Side-chain edits in a minibinder modelled against a Myxococcota flavodoxin-like protein

The target is a flavodoxin/nitric oxide synthase protein from Myxococcota, possibly a single domain of it.

Target sequence: MEILLIVGSEMGNAEMVGDLVKDELESLGHTVEMITDGTLEELGLEDRSTLLIVSSTTGLGDIPQNIEPIWEALNEERPDLSHLKYGLVGMGDRNYKDTFCGGPRKWDALLSELGAAPAGEKLYLDATDNPCPDEDAIAWLPSWLEALSSST

The starting design is a 92-residue minibinder: SLSFIEQLEIFLEDVDKIEIKIKIYFKNKKDKKMEERLLKVVNRSRKFIKKVLKEKKDKKKDKKKDKKEKKKDEETSADIKHIFRYLEYYIQ

The target site comprises the S9–G12 loop and the helix after it, together with surfaces around L60, Y96 and A127–E135. The binder meets it with helices 2 and 3. All structures and binding effects here are computed from modelled interfaces, and none is measured.

The first step is E74D, in binder helix 3, where the backbone of E74 hydrogen-bonds to target Y96. The edited binder is predicted to bind about as tightly as the starting design. D74 retains the bond, probably because a backbone contact depends little on side-chain length, and the edit is not kept.

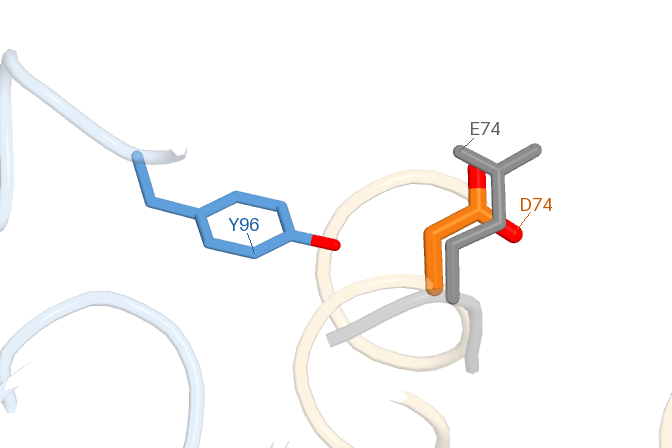
E74D beside target Y96, with old side chains in gray, new ones in orange and target residues in blue. Each close-up shows one of several predicted models, with close polar atoms joined by dashes; the text goes by what most predictions agree on, which may be fewer bonds.

Y90S replaces a helix 3 tyrosine that lies against target M16, C132 and D134 and hydrogen-bonds to D134. The edit makes the binder stick less tightly in the model. S90 has no lasting contact, and binder Y86 also loses target N13 and D134. Serine seems too short to cover this patch or support its neighbour.

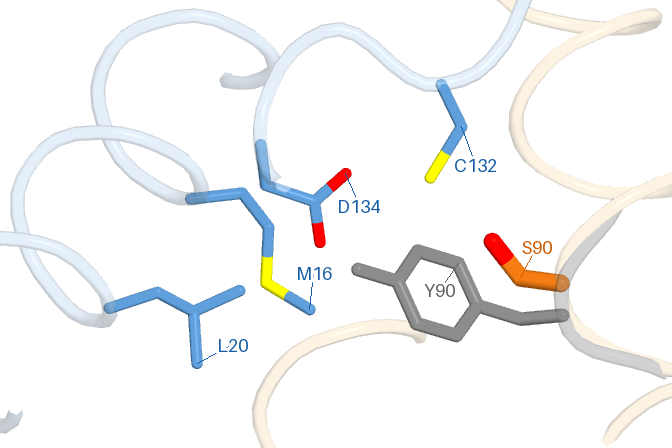
Y90S with target M16, C132 and D134.

E75D/D79Y changes two helix 3 acids: E75 rests on target Y96, and D79 sits near the like-charged target D93. The model suggests far lower affinity. It cannot place this variant reliably, so no contacts explain the loss, and neither edit can be singled out.

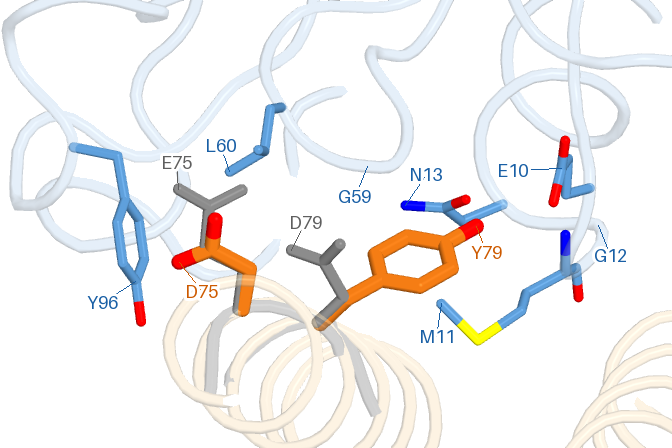
E75D/D79Y overlaid on the earlier design's pose, near target M11, L60 and Y96.

Y89F removes a helix 3 hydroxyl that bonds to target E135, while the ring touches target C132. Predicted engagement is comparable to the running best. F89 still meets C132, suggesting that the hydrogen bond adds little. The binder retains Y89.

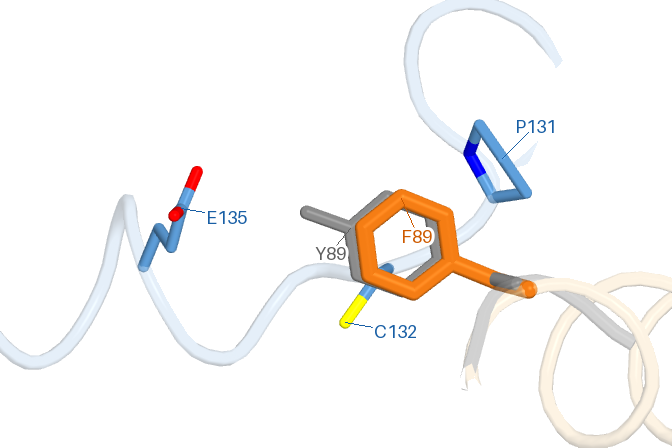
Y89F with target C132 and E135.

Y86S/Y89V replaces that same tyrosine along with binder Y86, which contacts target N13, M16, C132, P133 and D134 and hydrogen-bonds to D134. Following these edits, the binder is expected to bind less tightly. S86 reaches only target P131, bonding to its backbone, and V89 touches P131 and C132. Losing the broad coverage of Y86 is a plausible cause, though the edits are not separated.

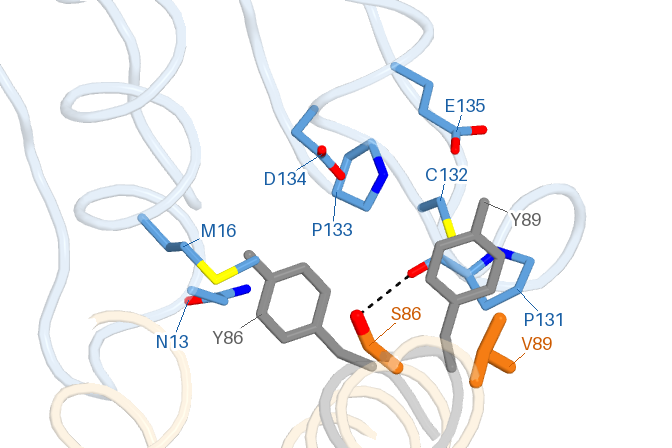
Y86S/Y89V with target N13, M16 and P131–E135.

F48N, in helix 2, replaces a ring lying over target E10 and M11. This binder is predicted to bind more loosely. N48 touches only M11, and binder R44 loses its bond to the target S9 backbone. A small polar side chain probably covers this loop poorly.

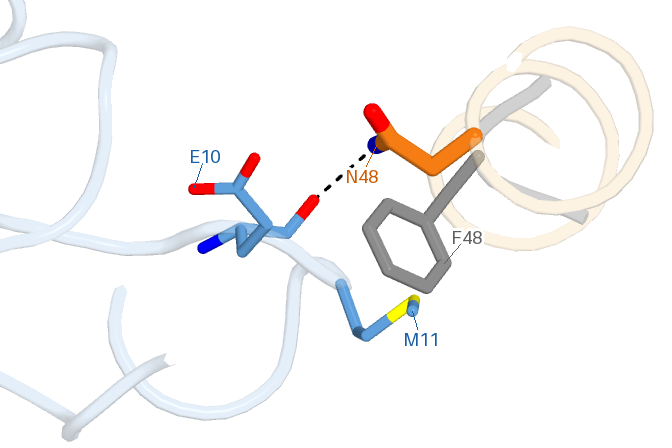
F48N with target E10 and M11.

S45N/H82Y alters both helices. Binder S45 bonds to the target M11 backbone, while H82 bonds to target D93 and leans on A127 and T128. The pair makes the modelled binder stick far less tightly. N45 only grazes M11, and Y82 keeps A127 but trades D93 for the target N130 backbone. Both larger residues may fit badly where their predecessors made hydrogen bonds.

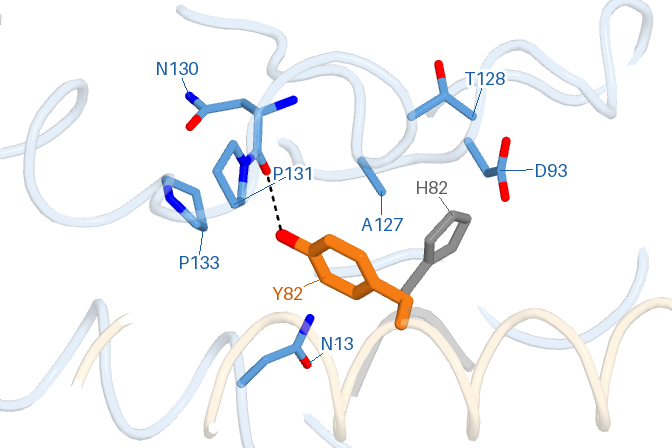
H82Y with target D93, A127, T128 and N130.

E75L puts a nonpolar side chain where binder E75 touches target Y96. The model leaves affinity about where it was. L75 contacts both target L60 and Y96, but the added nonpolar contact apparently brings no net gain, and the edit is set aside.

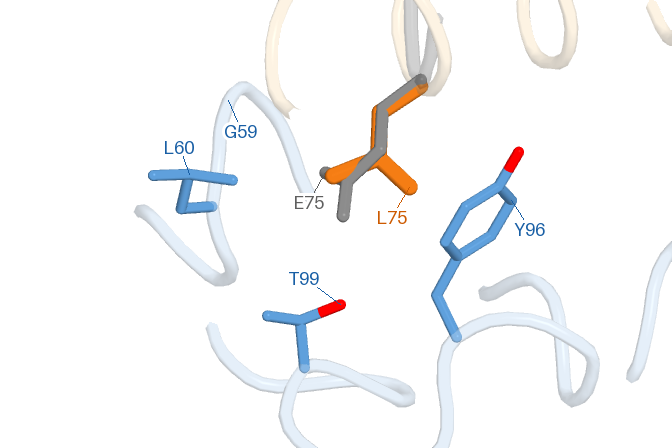
E75L with target L60 and Y96.

E75H places an imidazole ring at the same position against target Y96. Predicted engagement improves on the running best. H75 touches target L60, Y96 and T99 and hydrogen-bonds to the G59 backbone. Since leucine also reached L60 without benefit, the bond or the fit of the flat ring likely makes the difference. E75H is carried forward.

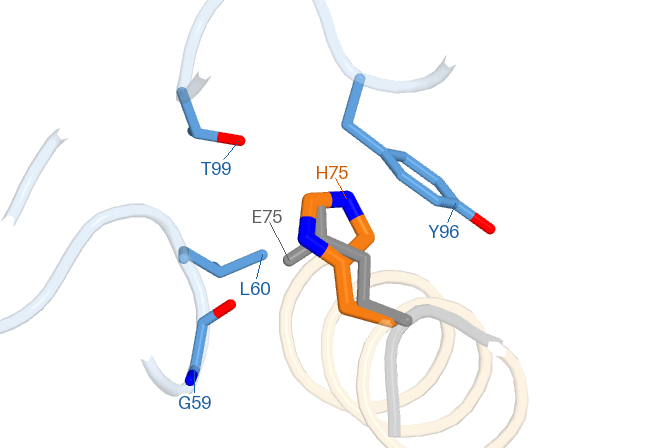
E75H with target G59, L60, Y96 and T99.

D14E/H82N combines a helix 1 residue that has no lasting target contact with binder H82, the partner of target D93, A127 and T128. After these edits, the binder is expected to bind more tightly. E14 remains off the interface, and N82 keeps D93 and A127. Binder D79 now touches and hydrogen-bonds to target Y96, while E74 and A78 release it and H75 leaves target T99. The compact amide may permit this rearrangement, but neither edit is tested alone. Both join the running best.

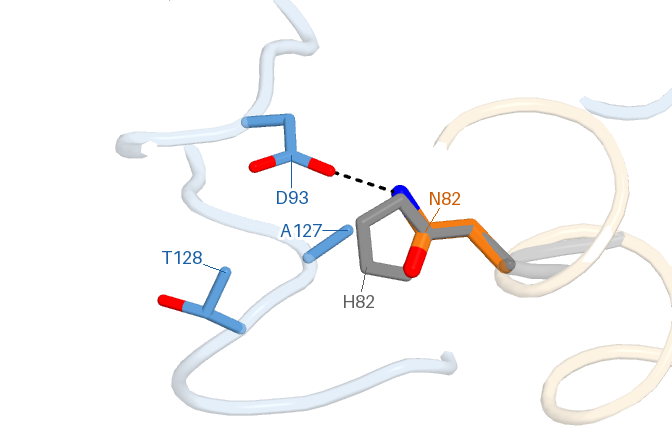
H82N with target D93, A127 and T128.

H75M replaces the histidine that bonds to the target G59 backbone and touches L60 and Y96. The variant is predicted to bind more loosely than the running best. M75 keeps L60 and Y96 but loses the bond, and binder D79 parts from Y96. As with leucine, nonpolar contact alone appears not to match histidine.

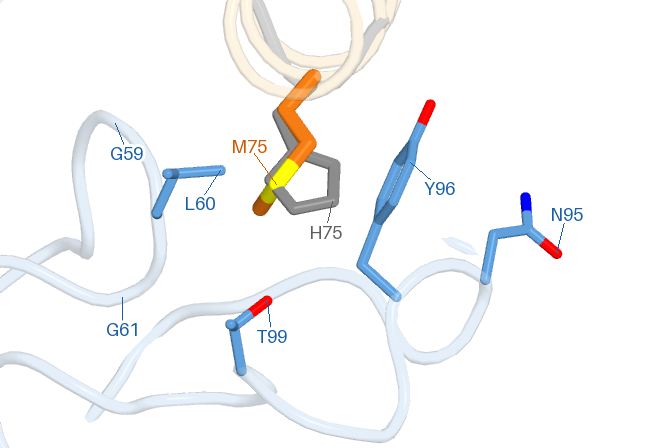
H75M with target G59, L60 and Y96.

Y86F/Y90F removes the hydroxyls from two binder tyrosines, both bonded to target D134. The pair makes the binder stick less tightly in the model. The rings remain engaged, F86 with target N13, M16, V17 and P133 and F90 with M16 and D134, but both bonds vanish. At least one hydroxyl probably matters, unlike that of binder Y89.

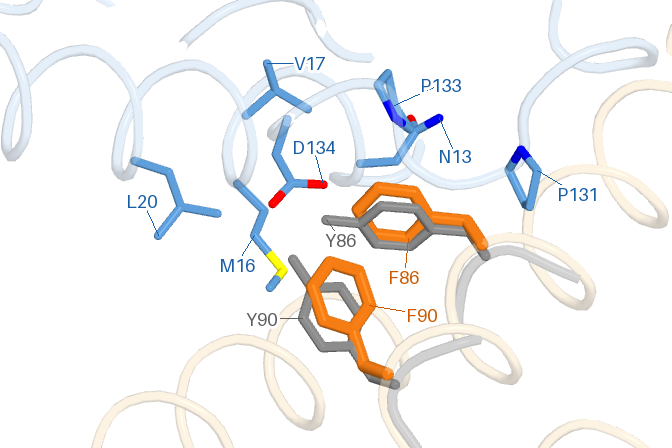
Y86F/Y90F with target N13, M16, P133 and D134.

Y86R introduces a positive charge where the binder tyrosine spans target N13, M16 and C132–D134. The model suggests much lower affinity. R86 forms a salt bridge with D134 and bonds to the N13 backbone, yet C132 is released and binder R37 loses target M16 and its salt bridge to D19. Charge pairing apparently cannot replace a phenol ring in this partly nonpolar setting.

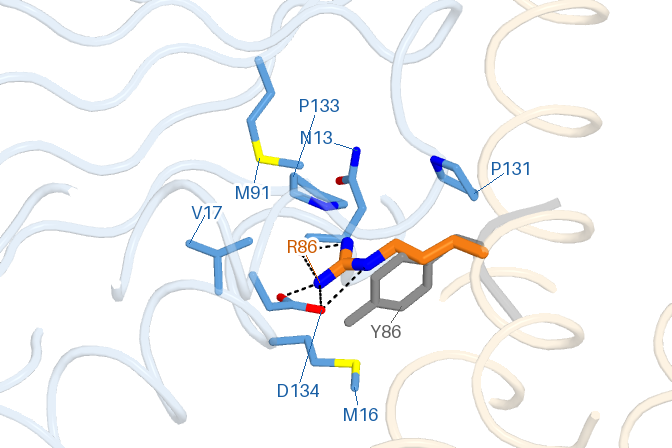
Y86R with target N13, M16, P133 and D134.

L38K/I80L changes helix 2 L38, which rests on target M16, and helix 3 I80, which rests on target M11. Predicted engagement falls far below the running best. Both replacements keep those partners, although binder S45 loses its bond to M11 and F48 leaves target E10. The direct contacts do not explain the loss; placing a charge against methionine may contribute.

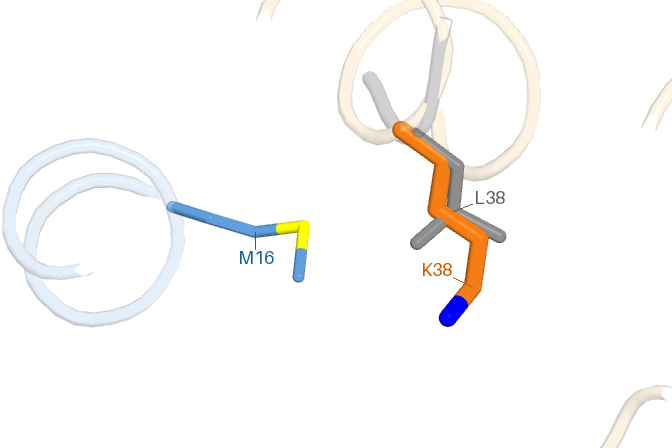
L38K with target M16.

H75I/I80W replaces binder H75, beside target G59, L60 and Y96, and binder I80, beside target M11. Following these edits, the binder is expected to bind much less tightly. I75 keeps only Y96. W80 still touches M11, but binder R44 no longer does. The lost G59 bond and the bulk of tryptophan could each play a part.

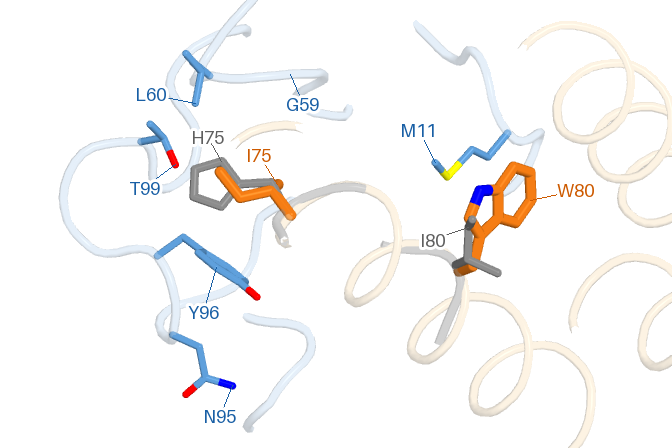
H75I/I80W with target M11, G59, L60 and Y96.

R44Q/F48L edits helix 2, where R44 touches target M11 and G12, bonds to the S9 backbone and forms a salt bridge with E15, and F48 covers target E10 and M11. This binder is predicted to bind more loosely. Q44 bonds to G12 and E15, but the salt bridge and S9 bond are gone. L48, like asparagine earlier, touches only M11. Reduced charge pairing and loop coverage may both count.

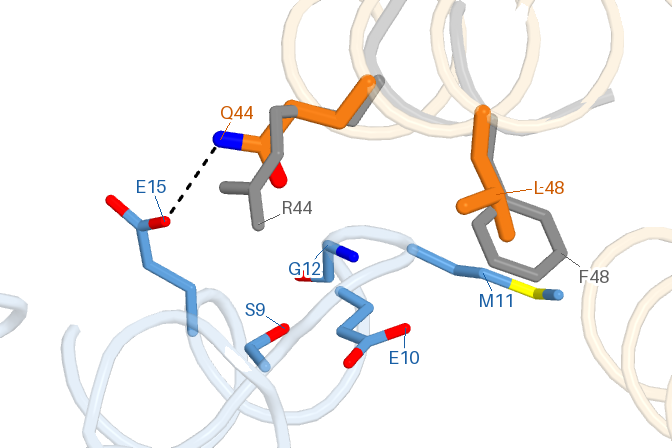
R44Q/F48L with target S9–G12 and E15.

M34F/L38G changes two helix 2 residues: M34 now only brushes target M16 and L20, while L38 sits against M16. The pair makes the modelled binder stick far less tightly. F34 scarcely reaches L20, and G38 scarcely reaches M16. Glycine removes a nonpolar contact and tends to destabilize helices, a likely cost, though M34F may share in the loss.

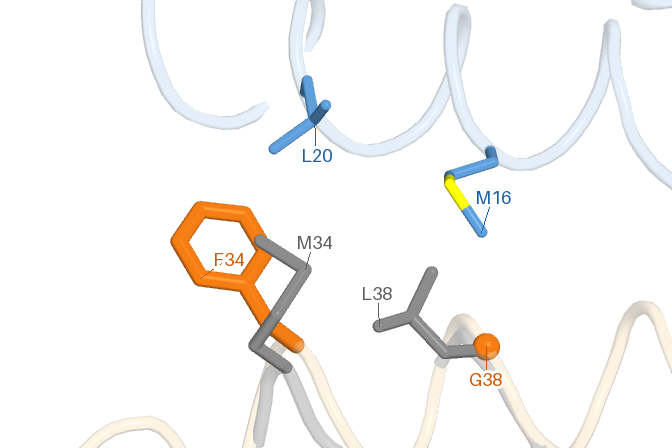
M34F/L38G with target M16 and L20.

The best design overall carries D14E/E75H/H82N and is predicted to bind more tightly than the start: SLSFIEQLEIFLEEVDKIEIKIKIYFKNKKDKKMEERLLKVVNRSRKFIKKVLKEKKDKKKDKKKDKKEKKKDEHTSADIKNIFRYLEYYIQ

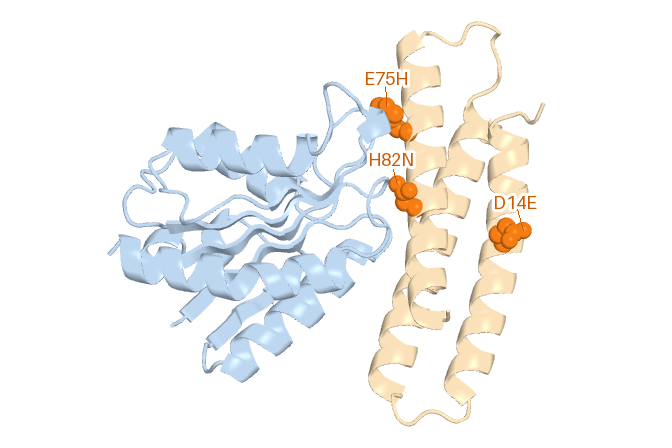
The final complex, with the target pale blue, the binder pale orange and the changed side chains as orange spheres.

For this target, the predictions favor nonpolar cover over its two exposed methionines, surrounded by well-placed polar groups. In binder helix 2, that means F48 over target E10 and M11 and, on evidence from paired edits, L38 against M16, a small S45 at the M11 backbone and R44 opposite E15. Binder R37 and K40 also pair with target acids but were never varied.

In helix 3, the predictions favor histidine at 75, which both fits against target L60 and Y96 and bonds to G59, and tyrosines at 86 and 90 facing target D134. Asparagine at 82 preserves the bond to target D93, although its benefit is seen only alongside D14E. Positions 74 and 89 tolerate conservative changes. The modelled results argue against shrinking the aromatics at 48, 86 and 90, placing arginine at 86, or swapping H75 for a nonpolar residue. Less certainly, they also disfavor lysine or glycine at 38 and large aromatics at 79, 80 and 82.